# Designing a minibinder against GreA

A surface that mixes oily side chains with charges and exposed backbone poses a chemical problem: a binder must cover the nonpolar parts without burying polar groups that then lack partners. Our example is transcription elongation factor GreA from Alphaproteobacteria, approached with a helical minibinder of 69 residues. All structures here are models, so every effect on binding is a prediction, not a measurement.

Target sequence: MIVSGSIPMTERGLRQLQDELKNLTFVERPQVIAEIAKARSYGDLSENAEYAAAKERQNLVERRIRYIEERISRAQVVDLRMLSGNKVFFGAHVLLEEGEGEREVEYQIVGADEANIQEGRLSIEAPLAKALIGKEVGDFITLTIAQKKKEFLIKSVKYISDVDSCVNPSL

Starting binder: SRRRRRRFEEMFEEALELLELFYGDAPDDDLWEEVERFMERLMESGRFSREEIPEAANEIMEEYQRRRQ

Structure prediction before any mutation:
């Protein structure tokens, strides 16, 4: 399903990159251009420092734009609504049991651009995700972490659409 | 003190485990972002004070970079 050399992401992940690109292009870039023009209008040392800071920020903004454009151009959006089964693949929600029942945790395997482990989104590039890909419910995986052997049991695998995962009961 | 040392050792192991398991060879910018979030959680939980954060974060990153060699 994932093409070699492509960057897998969810629809949410692509939208987030596109929104950031719009903000950089239509808000940040014009702002920094104006800051540079204002700094050029002054002739003392203070304005020289302001000019240098504005140029530094311009470089950061332009680098981020190019990075995001490259990510989007290589993106392979995975439609989570079309996924199913008990095999771990991109987009899976995986319930893991660590150790001998000591702890259960759940992660969704997502693209690197939308990973956030505190929110349960595990990068497909992470060592844990790499060990999980291709495994099935009931399989064990073993990793050596901090010089200790860690074993995980795959308790369940589910594929849930972005819409379903974003439901807020208070609405 | 023995209490302070133990607290730092536990924090240290937690952080390194987190980075090794979830980040691996990720770029330094991504690693720093996670370390910042980790230390923020420790501060919010009362396990560490704001004054302790910069030194702890630097030590975590130095040790993790050493292990990646």
């Amino acid at each position: 399903m994932i093409v070699s050399g492509s960057i897998p992401m969810t629809e949410r992940g692509l939208r987030q990159l596109q929104d950031e690109l719009k903000n950089l292009t239509f808000v940040e870039r014009p702002q920094v251009i104006a800051e540079i023009a204002k700094a050029r209008s002054y002739g003392d040392l203070s304005e020289n420092a302001e000019y240098a800071a504005a140029k530094e920020r311009q470089n950061l903004v332009e680098r981020r734009i190019r990075y995001i454009e490259e990510r989007i151009s290589r993106a392979q959006v995975v439609d989570l609504r079309m996924l199913s089964g008990n095999k771990v693949f991109f987009g899976a929600h995986v319930l893991l049991e660590e150790g001998e029942g000591e702890r259960e945790v759940e992660y969704q395997i997502v693209g690197a651009d939308e990973a956030n482990i505190q929110e349960g989104r595990l990068s497909i590039e992470a060592p844990l995700a790499k060990a999980l890909i291709g495994k099935e419910v009931g399989d064990f995986i073993t990793l050596t972490i901090a010089q200790k052997k860690k074993e995980f049991l795959i308790k369940s695998v589910k594929y849930i659409s972005d819409v379903d995962s974003c439901v807020n009961p208070s609405l | 003190s023995r209490r302070r040392r133990r607290r730092f050792e536990e924090m240290f192991e937690e952080a390194l485990e987190l980075l090794e398991l979830f980040y691996g060879d990720a770029p330094d910018d991504d690693l720093w972002e996670e370390v910042e979030r980790f230390m923020e959680r420790l501060m919010e939980s009362g396990r560490f004070s704001r004054e302790e954060i910069p030194e702890a974060a630097n030590e975590i990153m130095e040790e993790y970079q050493r292990r990646r060699q």

Initially, the binder's first helix rests L21 and F22 on a nonpolar patch that includes target Y107, I117, L128 and I145. Binder E17 pairs with target K150, while binder E34 and R41, on the second helix, hydrogen-bond to target Q118. Each round edits the reference, the best binder so far.

## The first helix and the nonpolar patch

Round 1, E13->D + L21->F + E34->N + R41->W, is predicted to impair binding severely. No reliable pose emerges. The edits enlarge a leucine nestled against target L128, I145 and F152 and replace both second-helix partners of target Q118, so either crowding or lost hydrogen bonds could be responsible.

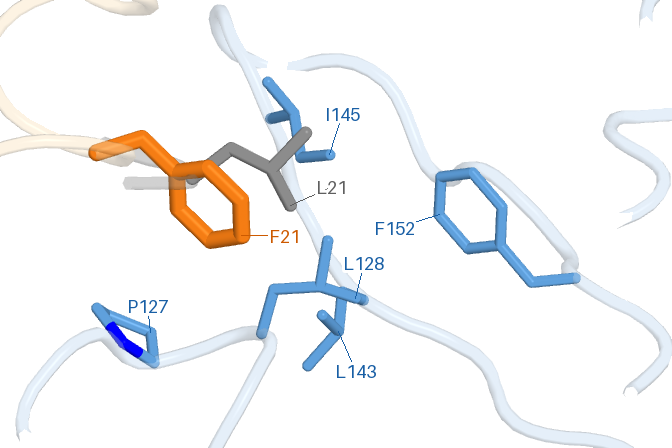
L21->F near target L128, I145 and F152, with the old side chain gray, the new one orange and target residues blue. Dashes in these pictures mark polar contacts in a single prediction; the text follows the consensus of the predictions, so the two can differ.

In round 2, F22->V + N58->D + Q65->R + L69 in place of glutamine (Q69->L) are predicted to improve binding, and this becomes the reference. The pose shifts. Valine keeps phenylalanine's contacts with target Y107 and I117, gives up L122 and L128, and adds a backbone hydrogen bond to target S123.

The third helix also engages. Binder D58 hydrogen-bonds to target N116 and Q118 and to the backbone of I117 and Q118, a natural role for a carboxylate beside a loop rich in donors. Binder R65 bonds to the backbone of target A112, and binder L69 leans on target Y67. Meanwhile, binder L18 settles against target I117 and binder Y23 against target A115. No single edit can claim the gain.

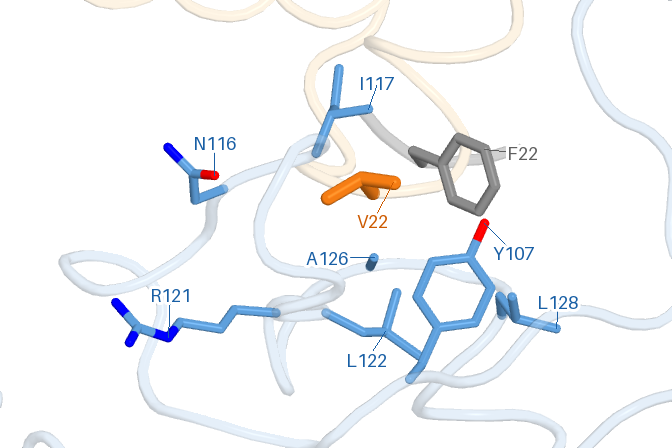
F22->V among target Y107, I117, L122 and L128.

Round 3 brings E20->Y + V22->L + Y23->W and a large predicted impairment of binding. The model finds no dependable placement. Binder E20 had bonded to the backbone of target A146, V22 to that of S123, and Y23 to that of A115. Larger side chains at all these sites may prevent such a close approach.

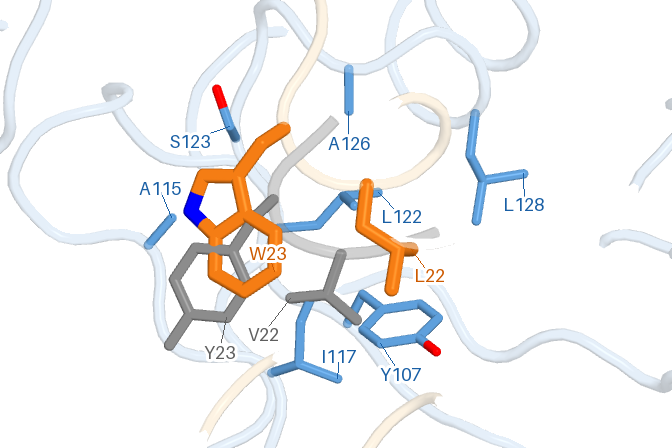
V22->L + Y23->W near target Y107, A115, I117 and S123.

For round 4, E13->Y + Y23->W + E55->Q, the prediction is impaired binding. Tryptophan still covers target A115 and I117 but lacks tyrosine's hydrogen bond to the A115 backbone. Binder position 13 loses its faint contact with target K148, while Q55 keeps touching target Q118. The lost bond may matter, though tryptophan is evidently compatible with a docked pose.

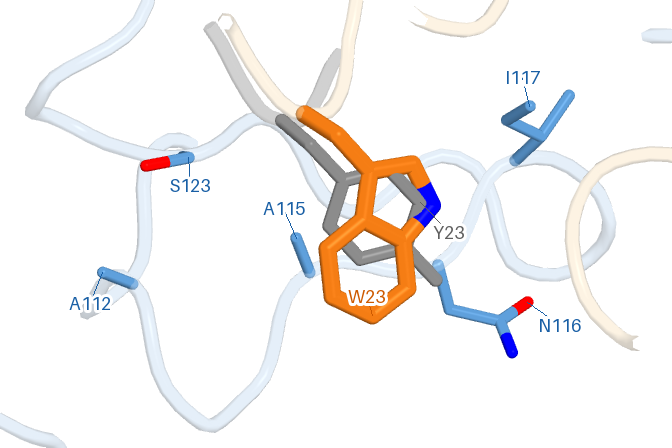
Y23->W beside target A115, N116 and I117.

## Around the target's N116–Q118 loop

Round 5, R7->M + L19->I + P54->A, is predicted to improve binding, and all three edits carry forward. Direct contacts explain little: binder position 7 stays off the target, and positions 19 and 54 only graze I117. Alanine generally suits a helix better than proline and may steady the third one. Elsewhere, binder E13 gains a salt bridge to target K148 and binder V22 reaches target N116, although binder R50 now lies near the like-charged target R103.

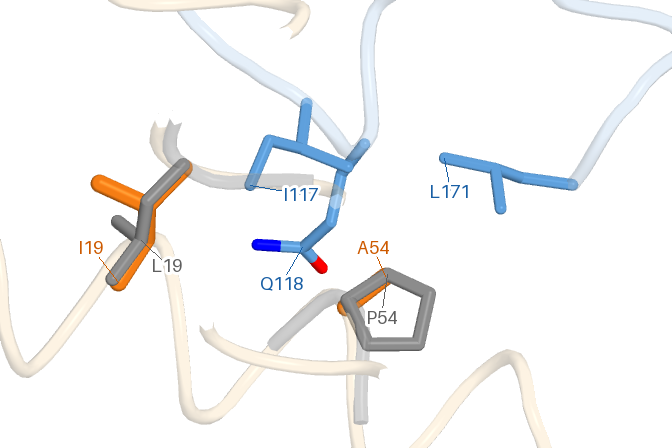
P54->A + L19->I near target I117, Q118 and L171.

With L18->V + D58->Y + R66->F, round 6 is predicted to impair binding sharply. Valine still meets target I117, and phenylalanine finds target L60 and R64. Tyrosine, however, makes no lasting contact, so the aspartate's network with the target loop vanishes, as does binder R65's bond to target A112. The new packing apparently cannot repay these polar losses.

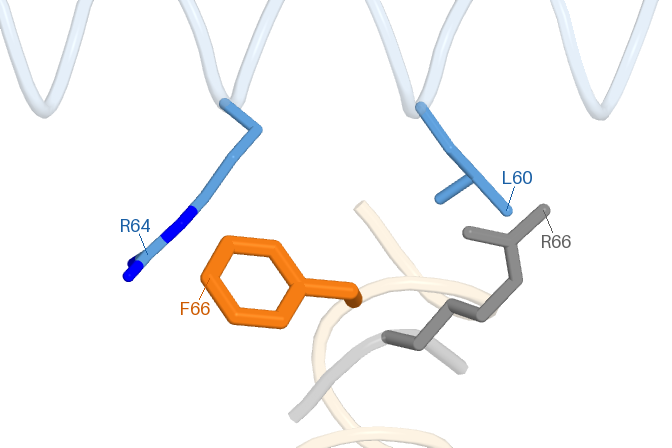
R66->F near target L60 and R64, with the old binder laid onto the new pose.

Round 7 tests E17->S + I19->M + Y23->F, which is predicted to impair binding greatly. Phenylalanine keeps the ring's contacts with target A115 and I117, and methionine, like isoleucine, merely brushes I117. The clearest change is at binder position 17, where short, neutral serine gives up glutamate's salt bridges to target K148 and K150. That probably contributes, along with binder L21 leaving target F152.

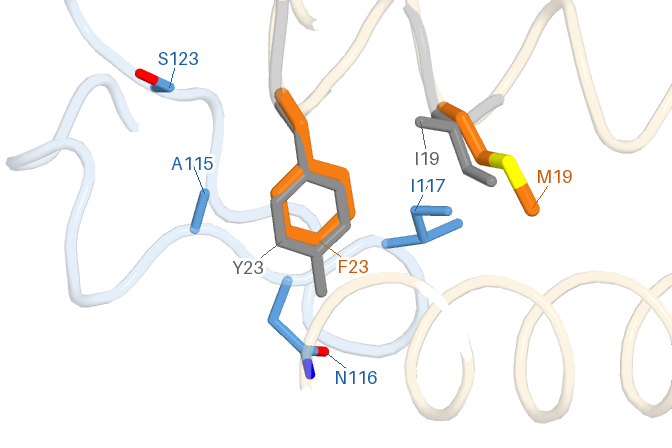
Y23->F + I19->M near target A115, N116 and I117.

A steep predicted impairment follows L18->Y + Y23->L + D58->N + L69->F in round 8. There is no trustworthy pose to inspect. The old residues at binder positions 18, 23 and 58 all touched target I117, so changing size, shape and charge together may upset the fit around it.

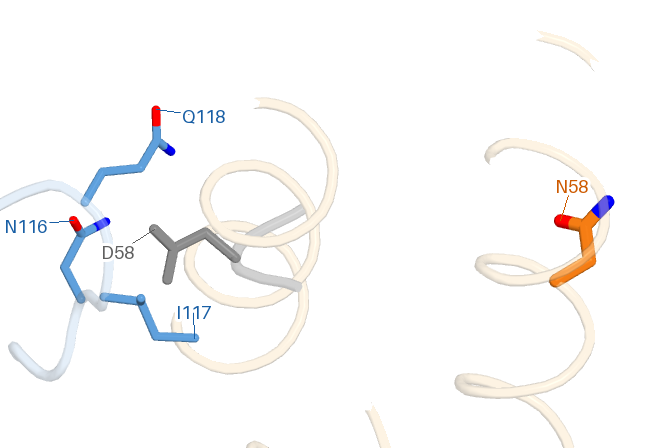
D58->N by target N116, I117 and Q118, with the variant laid onto the earlier design's pose.

In round 9, V22->F + A57->M + D58->Q is predicted to impair binding markedly. Phenylalanine touches more than valine did, adding target G120, R121 and L122, and methionine only skims target I117. Yet glutamine holds just target Q118, binder L21 leaves target I145 and F152, and binder E13 loses target K148. A bigger footprint at one position may come at its neighbors' expense.

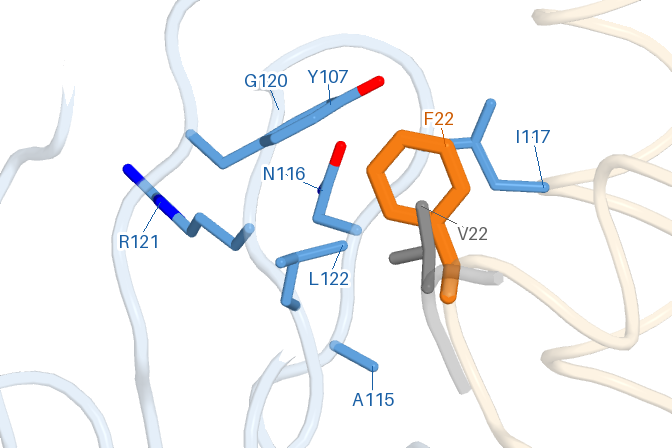
V22->F among target Y107, I117, G120, R121 and L122.

Round 10 combines V22->F + E51->A + L69->E, and is predicted to impair binding heavily. No convincing complex forms, even with binder D58 retained. Binder E51 had no regular partner, so suspicion falls on the bulk at position 22 and on the charge replacing leucine beside target Y67. The starting binder docks with F22, so any objection to the ring probably depends on the shifted pose.

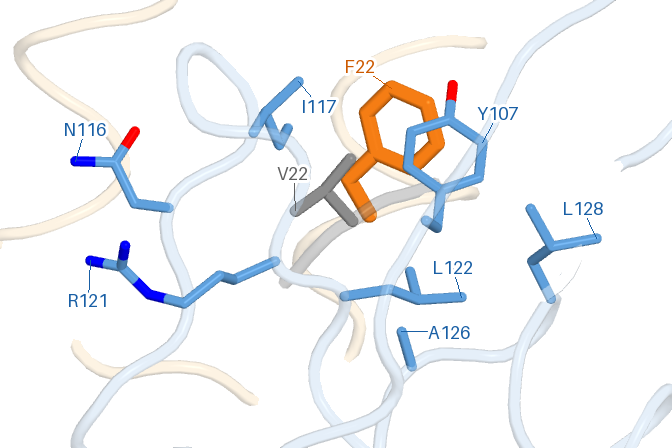
V22->F near target Y107, N116, I117 and L122.

## Charged positions and their nonpolar neighbors

Round 11, F38->R + R41->E + E55->K, is predicted to improve binding and supplies the new reference. Binder positions 38 and 41 lie clear of the target before and after, and lysine touches target Q118 as glutamate did, so the edited residues' contacts offer no explanation. The effect may be indirect: binder A54 now rests on target I117 and binder R66 on target R64. In this model, R66 also pairs with target E20 and E28.

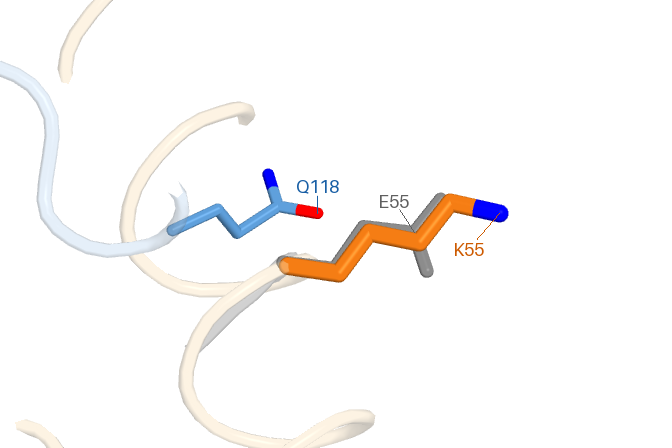
E55->K beside target Q118.

The edits of round 12, E17->V + V22->M + A54->T, are predicted to impair binding substantially. Valine at binder position 17 preserves contact with target I145 but cannot pair with the lysines. Methionine reaches target L122 while losing N116 and the S123 backbone bond, and threonine adds contact with target Q118. Bonds to the target backbone at A115 and A146 also disappear, suggesting that nonpolar contact alone does not keep the helix seated.

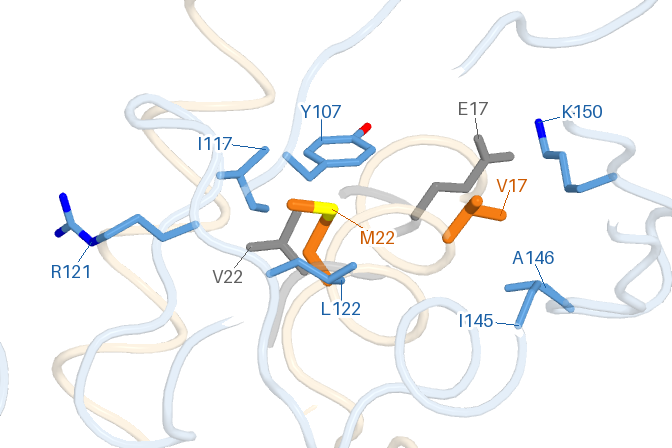
V22->M + E17->V near target Y107, I117, L122, I145 and K150.

Round 13, E13->D + L21->Q + D58->N, is predicted to impair binding. The shorter aspartate loses the salt bridge to target K148. Glutamine gains a hydrogen bond to target Y107 but puts a polar group against target L128 and I145, which likely carries a desolvation cost. Asparagine keeps the bond to the target I117 backbone but loses those to N116 and Q118. This milder outcome suggests that D58->N alone does not account for round 8.

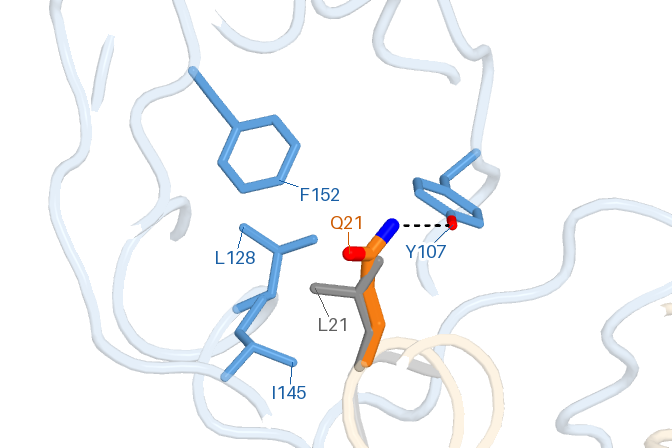
L21->Q among target Y107, L128, I145 and F152.

For E17->D + L18->R + V22->A in round 14, the predicted impairment is large. The binder has no credible pose. Plausibly, aspartate reaches the target lysines less well, arginine brings a charge against target I117, and alanine underfills the space by target Y107, but these effects cannot be separated.

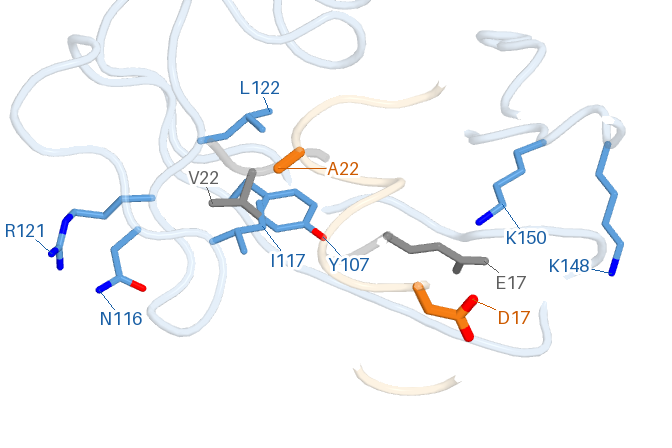
V22->A + E17->D near target Y107, I117, K148 and K150.

## The third helix and the binder's tail

Round 15, E17->D + D58->E + R67->A + L69->I, is predicted to impair binding strongly. Alanine keeps the backbone bond to target R63, and isoleucine stays on target Y67. The acid swaps preserve charge but alter reach: binder D17 pairs with target K148 but not K150, and binder E58 retains only a bond to target Q118. Side-chain length seems to matter at both sites.

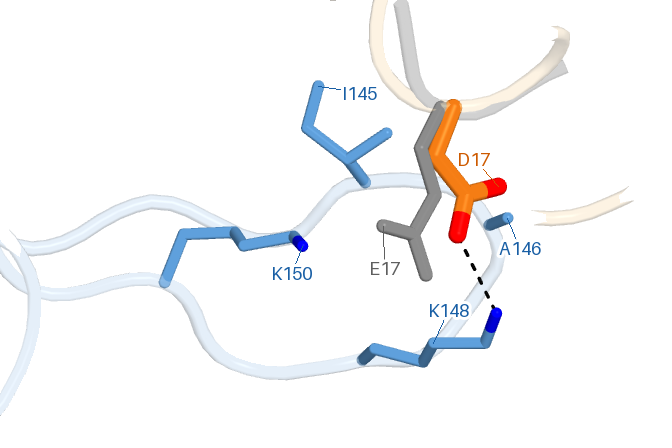
E17->D beside target I145, K148 and K150.

In round 16, R50->Q + A54->W + R66->Q brings a major predicted impairment. Q50 removes the like-charge pairing with target R103, but Q66 forfeits the salt bridges to target E20 and E28 and the contact with target R64. Tryptophan spreads over target I117 and Q118, while binder K55 loses Q118 and binder Y23 its bond to target A115. Lost ion pairs and crowding at the loop may outweigh any relief from repulsion.

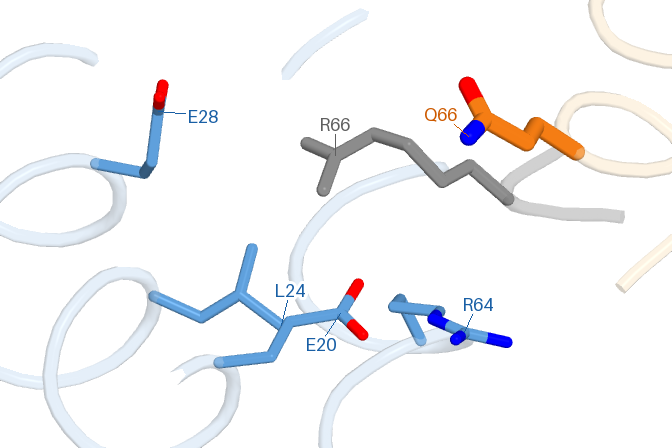
R66->Q near target E20, L24, E28 and R64.

Round 17, E13->D + A57->Q + D58->P, is predicted to impair binding drastically. No pose can be assigned with confidence. Binder E13 had paired with target K148, and binder A57 only grazed target I117. Proline is the likeliest culprit, since it removes the carboxylate that grips the target loop and tends to distort a helix.

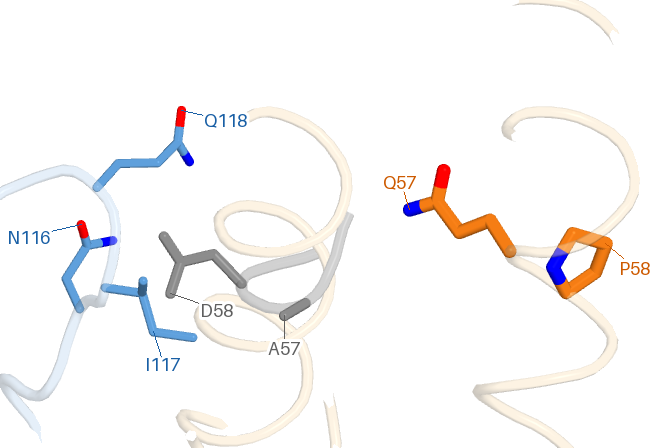
D58->P + A57->Q near target N116, I117 and Q118, with the variant laid onto the earlier design's pose.

## What the site asks of a binder

The best design is the reference from round 11, which carries the edits of rounds 2, 5 and 11. It has a confidently modeled interface and is predicted to bind far better than the starting binder.

Final binder: SRRRRRMFEEMFEEALELIELVYGDAPDDDLWEEVERRMEELMESGRFSREEIAKAADEIMEEYRRRRL

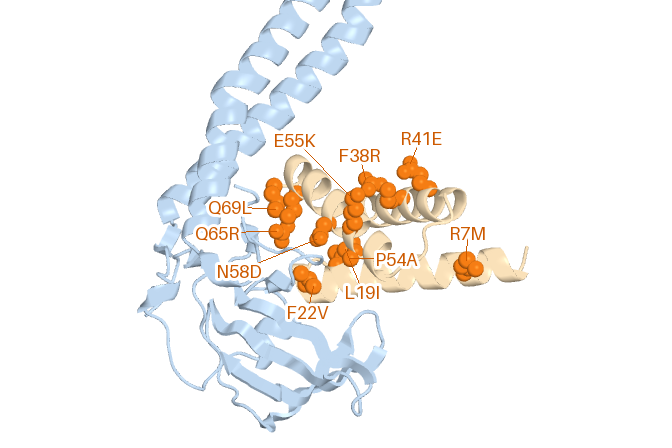
The final complex, with the target pale blue, the binder pale orange and side chains that differ from the start as orange spheres.

Because edits always come in groups, these preferences are inferences. The predictions favor surrounding target I117 with binder L18, a compact V22, an aromatic Y23 that can also bond to the target A115 backbone, and a small A54. Binder L21 supplies an aliphatic side chain for target L128 and I145.

Polar anchors appear to need both the right charge and the right length: aspartate at binder position 58 for the target's N116–Q118 loop, and glutamates at binder positions 13 and 17 for target K148 and K150. Binder E20 and R65 hold the target backbone at A146 and A112, binder R66 answers target E20 and E28, and binder L69 covers target Y67.

The predictions argue against added bulk at binder positions 22 and 54, polar groups at 18 and 21, and neutralizing or resizing the acidic anchors. Above all, they disfavor extra packing that costs existing hydrogen bonds and salt bridges.